Shaping a minibinder for a tick GSKIP domain-containing protein

How do you cover a greasy surface when charged groups are scattered around it? This site on a GSKIP domain-containing protein from ticks (Ixodoidea) mixes phenylalanines and aliphatic side chains with acids and lysines. A binder has to bury the former without stripping water from the latter and leaving them unpaired.

The target sequence: MSRDDCSYKYGIEEKPFQDELKPILDEIRFGVTDVQLSTLSTSHLASYFNLETKEGRRMCIMMSRQGFQVVGSDYDCRDIDNGETFETINALLDSFSPAYRRLFSEALAAKLEKLKQNQ

The starting minibinder, 93 residues long: PSEEELMYQIDQAIIDIAQHVIQRTAKDLADFKADPENVSQFRLKNAIEMMQRVIGMLEDLMKEDIAPDIMEQAKALKKQGEEILKELQAFLQ

The predicted pose of the binder on its target:
Amino acid sequence: MSRDDCSYKYGIEEKPFQDELKPILDEIRFGVTDVQLSTLSTSHLASYFNLETKEGRRMCIMMSRQGFQVVGSDYDCRDIDNGETFETINALLDSFSPAYRRLFSEALAAKLEKLKQNQ
Amino acid sequence: PSEEELMYQIDQAIIDIAQHVIQRTAKDLADFKADPENVSQFRLKNAIEMMQRVIGMLEDLMKEDIAPDIMEQAKALKKQGEEILKELQAFLQ
Repeated sequence: MSRDDCSYKYGIEEKPFQDELKPILDEIRFGVTDVQLSTLSTSHLASYFNLETKEGRRMCIMMSRQGFQVVGSDYDCRDIDNGETFETINALLDSFSPAYRRLFSEALAAKLEKLKQNQ
Repeated sequence: PSEEELMYQIDQAIIDIAQHVIQRTAKDLADFKADPENVSQFRLKNAIEMMQRVIGMLEDLMKEDIAPDIMEQAKALKKQGEEILKELQAFLQ
């Protein structure tokens, strides 16, 4: 039974989380190989998206009121039950993608390495 | 390429990232201003956090020995980012 099939109402006729998710995905697209909405069913409580990091790591991520949580080890699946929840998508990506984390500091790290060689 | 040219290319990449984030975040701010009664606090917090990262990145860049054109761009982008950040923060509840 899907959310649409539920016969009772919680007094919750709010926008789907997917309306909030797309702008967030657009903001991080520069730092990942691929990001897209998942085919997993959405609700007013959760939305899902797929992501491939620059390292080639695929995952399915759930967005809820609690934050972002990896729920799948590949696209469109939910095979991980006890993943850590992160308050922002950047915090999640810092944990799973060294390449993403280094986008904000990789150039500086490379420069510092060369300066150390000259000192 | 020379060490100087490699460092310049790295500096330009940092500028390119900052420009992208600032453009995206300006769009978020425009959306929030267009419908201020329905600003998602979740979306807002993510935008603020991203902008704070970019401002920090630009501050770190400006501490380095960088080309004058890179410094001018970094200063302009940091100022623009700070103005956007201030307006974003005004939507926090």

Every structure and binding effect here is computed, and none is measured.

At the start, the binder's first helix runs past target F30 and K111, while its second reaches from target M63 and F68 to D94 and F104. Each round mutates the best design so far and is compared with it.

Problem: What's the likely effect of M50I?

Solution: Likely no real change in binding, so M50 stays. In the binder's second helix, this methionine lies against target E27, N90 and F104. Isoleucine keeps the glutamate contact and trades the others for target F30, apparently an even exchange.

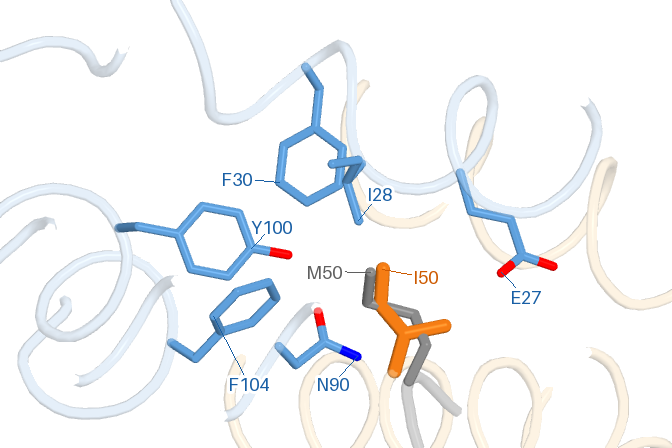
M50I near target E27, F30, N90 and F104, with the old side chain gray, the new one orange and target residues blue. In every panel, a dashed line is a polar contact in that particular model; a bond that most other predictions lack is treated as absent in the text.

Problem: Is R24H + D35W + E49Q a gain, a loss or neutral for binding?

Solution: Neutral, by prediction, and the set is dropped. In the first helix, histidine meets target D26 and E27 as arginine did. Binder Q49, in the second helix, keeps the hydrogen bond to target N90 and adds one to T88. The loop tryptophan finds no lasting partner, where aspartate only grazed target K15.

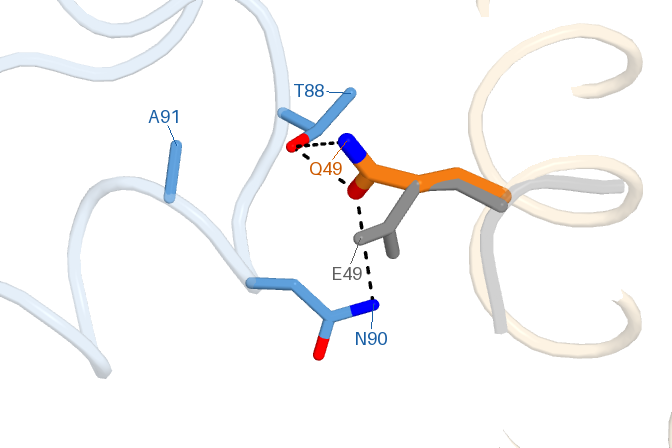
E49Q beside target T88, N90 and A91.

Problem: Keep or toss M57L, binding-wise?

Solution: Either, since predicted binding is about the same, and M57 stays. This second-helix methionine rests on target F104, whereas leucine only brushes target L103. That suggests the original contact contributes little.

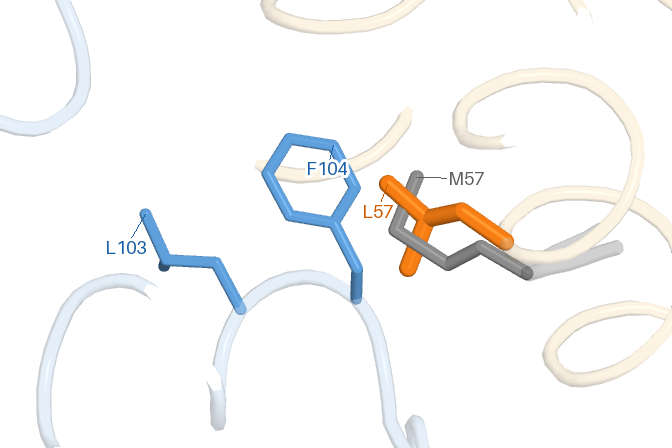
M57L with target L103 and F104.

Problem: Is complex formation favored or disfavored by R53L?

Solution: Strongly disfavored in the prediction, so R53 stays. From the second helix, the arginine lies against target N90 and F104 and forms a salt bridge with D94. Leucine has neither its charge nor its reach, which may explain the loss, though the variant cannot be placed reliably on the target.

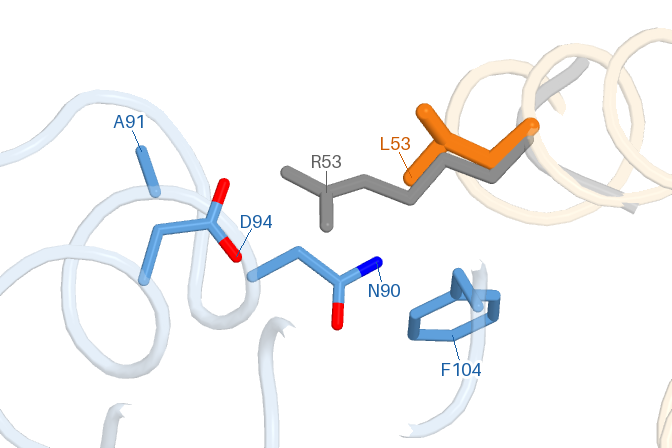
R53L laid onto the earlier design's pose, with target N90, D94 and F104.

Problem: What would you expect S40P to do to binding strength, if anything?

Solution: Probably nothing, and S40 stays. This loop serine hydrogen-bonds to target E20, while proline can only lean against it. Binder F42 and R43 also pick up that glutamate, perhaps offsetting the missing bond and lost contacts with target E27 and G67.

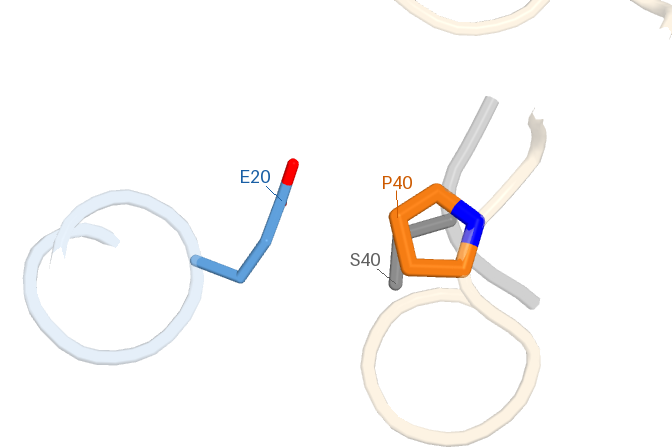
S40P next to target E20.

Problem: How does R24Y + A47K + M50Y change affinity?

Solution: It is predicted to lower it sharply, and the set is dropped. Beforehand, binder R24 and M50 both touch target E27, and A47 in the second helix just reaches it. Bulkier side chains at 47 and 50 might crowd this area, but there is no dependable model of the complex, and no single mutation can be blamed.

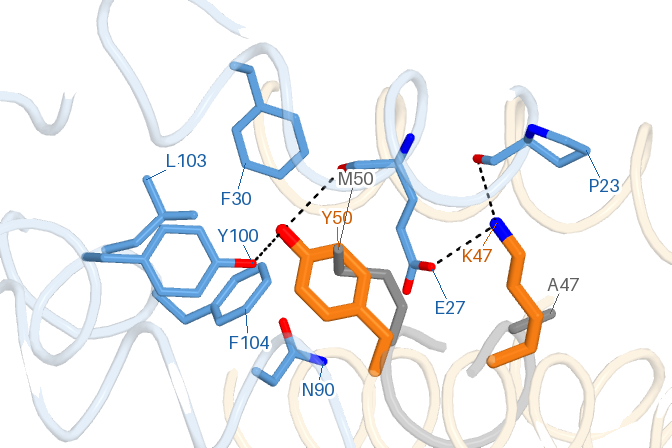
M50Y and A47K with target P23, E27, F30 and F104.

Problem: What's the likely effect of A47K + E49T + R53N?

Solution: Likely a large loss in binding, so none is kept. These second-helix mutations replace the partners of target N90 and D94, and the variant's placement is uncertain. Losing binder R53 is a plausible cause, given R53L, but A47K also appeared in the previous round and could contribute.

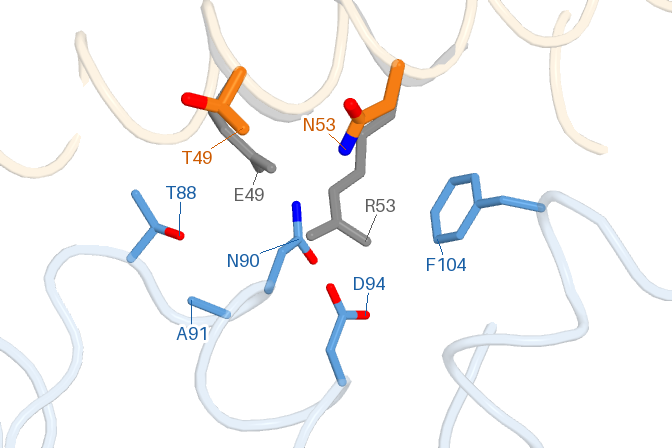
R53N and E49T laid onto the earlier design's pose, with target T88, N90, D94 and F104.

Problem: Does F42I count as a gain, a loss or neutral for binding?

Solution: A large predicted gain, and this becomes the best design so far. Near the start of the second helix, phenylalanine touches target I24, M63, G67 and F68. Isoleucine keeps only target M63 and F68, and binder R24 slips off target E27. A compact, branched side chain may fit this hydrophobic patch more comfortably, although the contacts alone don't explain so large an effect.

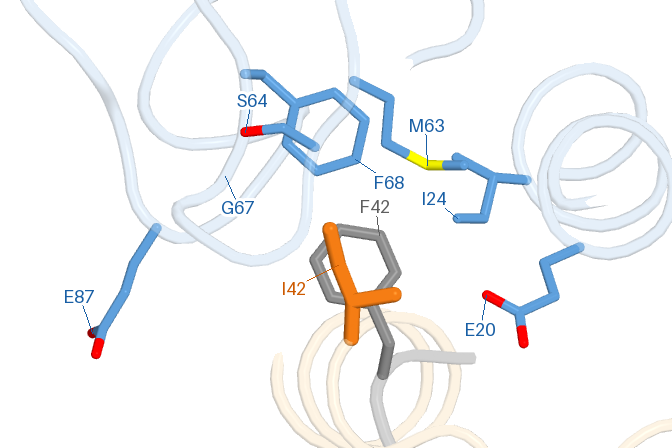
F42I among target I24, M63, G67 and F68.

Problem: Keep or toss I14M + E49H + M57W?

Solution: Toss, because predicted binding is far worse. In the first helix, methionine reaches target F104 and A107, where isoleucine only skimmed the alanine. Tryptophan adds target F30 to its position's F104 contact, and histidine hydrogen-bonds to target T88 instead of N90. Meanwhile, binder M50 and R53 lose target F104, and binder H20 loses target F30. The newcomers may be displacing more useful contacts.

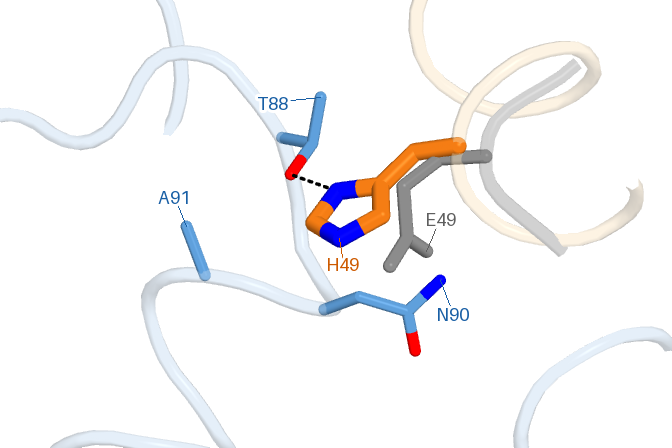
E49H beside target T88, N90 and A91.

Problem: Does I14T + I17L + E49D favor or disfavor complex formation?

Solution: It is predicted to favor it, and all three carry forward. Threonine gives up a marginal contact with target A107, while leucine, also in the first helix, keeps target F30. The shorter acid at 49 still touches target T88 and N90, but its hydrogen bond moves to the threonine. Binder R43 gains target I24, and binder H20 loses target F30. A subtly better fit is plausible, with the credit belonging to the set.

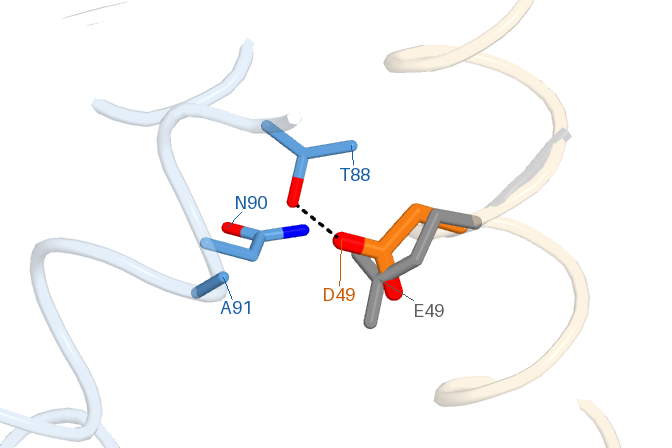
E49D with target T88, N90 and A91.

Problem: What, if anything, should R43W do to binding strength?

Solution: Probably nothing, so R43 stays. This second-helix arginine touches target E20, P23 and I24, and tryptophan retains the latter two. The first helix gains contacts with target E27, F30 and L103, while binder D49 loses target N90. A positive charge seems dispensable at 43.

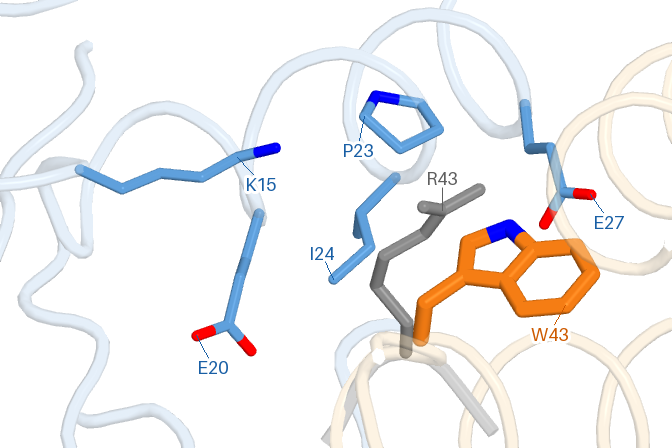
R43W near target E20, P23 and I24.

Problem: How does V21L + R24L change affinity?

Solution: It is predicted to raise it, and both first-helix mutations join the best design so far. Valine had no stable partner, but the longer leucine reaches target F30 and F104. Binder L24 gives up arginine's salt bridge with target D26 and settles against E27. Covering the aromatic rings may outweigh that loss and the loosening of binder R43 and D49, though neither mutation is tested alone.

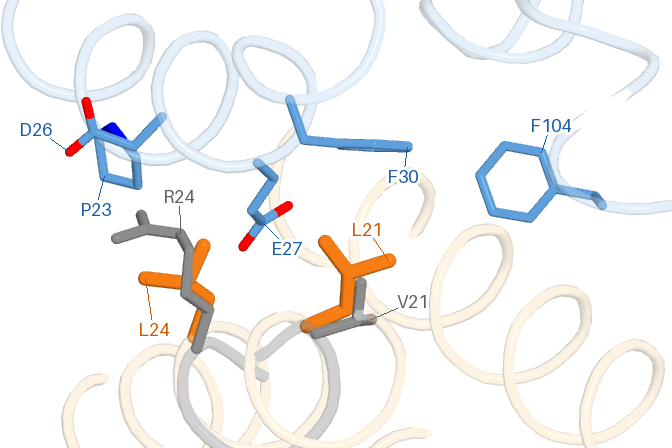
V21L and R24L with target D26, E27, F30 and F104.

Problem: What's the likely effect of D11F + I42V + E64F?

Solution: Likely no real change, and the set is dropped. Binder D11 in the first helix and E64 in a loop both form salt bridges with target K111. As phenylalanines they meet target L108 and L112 instead, and binder M7 also leaves the lysine. Valine preserves isoleucine's contacts with target M63, R65 and F68. New hydrophobic burial may roughly repay the lost charge pairing.

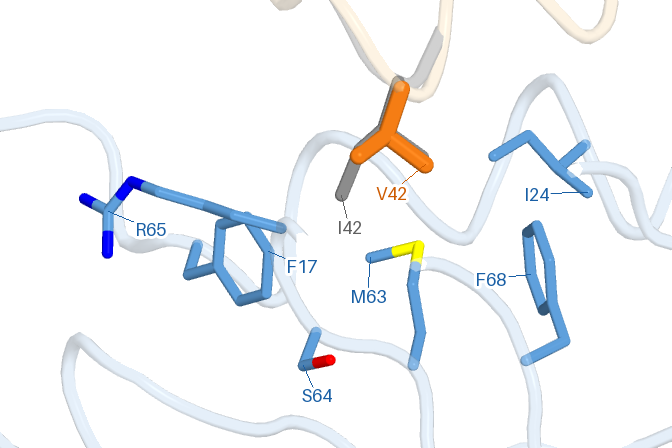
I42V among target M63, R65 and F68.

Problem: Would you label T25V + M57L a gain, a loss or neutral?

Solution: Neutral for predicted binding, and neither is kept. At 25, in the first helix, both side chains merely graze target E27. Leucine sits more firmly on target F104 than methionine now does, yet again brings no evident benefit.

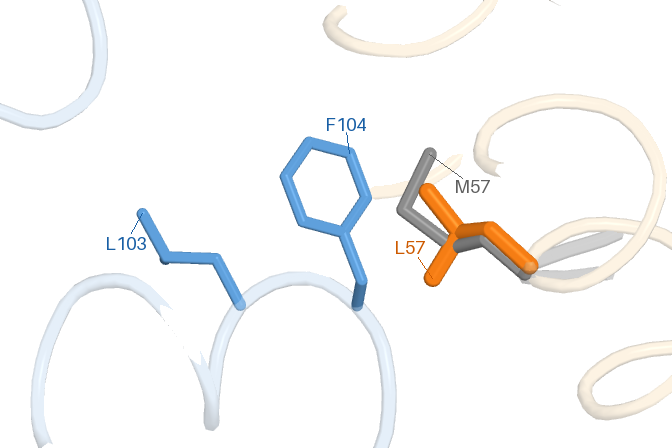
M57L beside target L103 and F104.

Problem: Binding-wise, keep or toss M50R?

Solution: Toss, as predicted binding worsens. Arginine makes a salt bridge with target E27 but gives up methionine's contact with F104. Binder K45 also loses its salt bridge to target E87, and binder D49 its hydrogen bond to target T88. Since isoleucine was tolerated here, the position seems to prefer a nonpolar side chain, perhaps because burying a charge costs more than the new pairing returns.

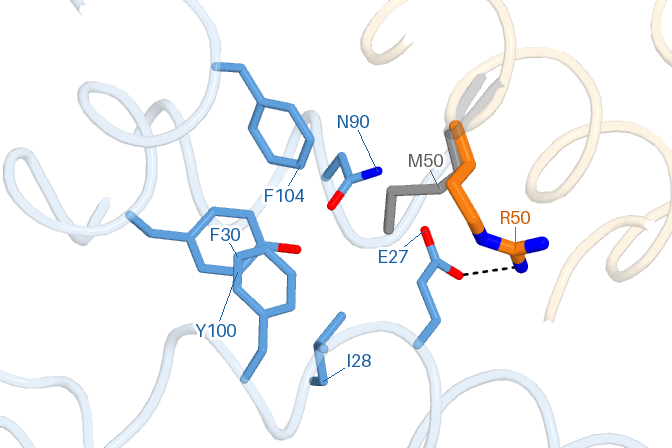
M50R near target E27, F30, N90 and F104.

Problem: Is complex formation favored or disfavored by L6Y?

Solution: Neither, by prediction, so L6 stays. Early in the first helix, leucine touches target K114 and N118, and tyrosine keeps only the lysine. Binder M7 and I10 gain contacts nearby, while binder K45 loses its salt bridge to target E87. The shifts appear to cancel.

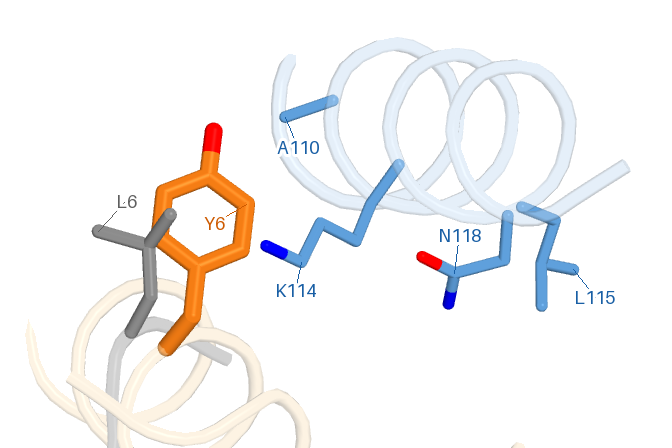
L6Y with target K114, L115 and N118.

Problem: What would you expect M71R to do to binding strength?

Solution: Probably nothing, and M71 stays. The position lies in the binder's third helix, where neither side chain makes lasting contact with the target.

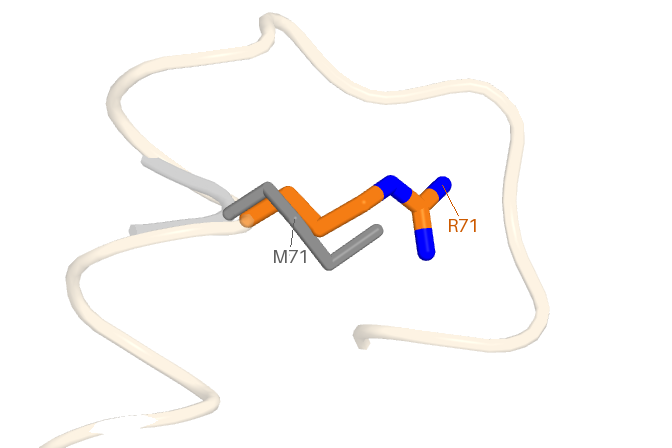
M71R, with no target residue close enough to draw.

The best design overall carries I14T + I17L + V21L + R24L + F42I + E49D. It is predicted to bind far better than the start, and its interface is modelled with confidence.

Its sequence: PSEEELMYQIDQATIDLAQHLIQLTAKDLADFKADPENVSQIRLKNAIDMMQRVIGMLEDLMKEDIAPDIMEQAKALKKQGEEILKELQAFLQ

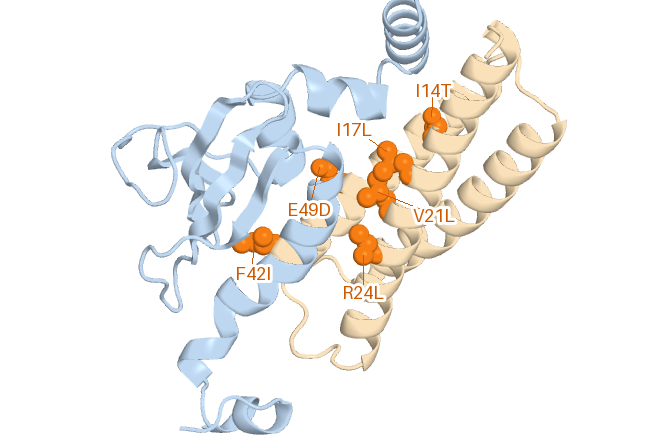
The final complex, with the target pale blue, the binder pale orange and side chains that differ from the start as orange spheres.

So what does this target want? Along the binder's second helix, the predictions favor a compact, branched hydrophobe at 42 against target M63 and F68, a medium-sized nonpolar residue at 50, and arginine at 53 to lie along target F104 and pair with D94. Between them, binder D49 hydrogen-bonds to target T88 and N90 in the final model, and binder N46, never varied, bonds to the backbone of target I89.

Along the first helix, they favor leucines at 17, 21 and 24, covering target F30, F104 and E27, though these arrived in combinations, as did D49. Acids at binder 11 and 64 pair with target K111 but appear replaceable.

The predictions argue against removing binder R53, placing arginine at 50, or adding several bulky side chains around target F30 and F104. Lysine at 47 is suspect too, though never tested alone. At this site, they seem to reward a side chain that fits more than one that simply touches more.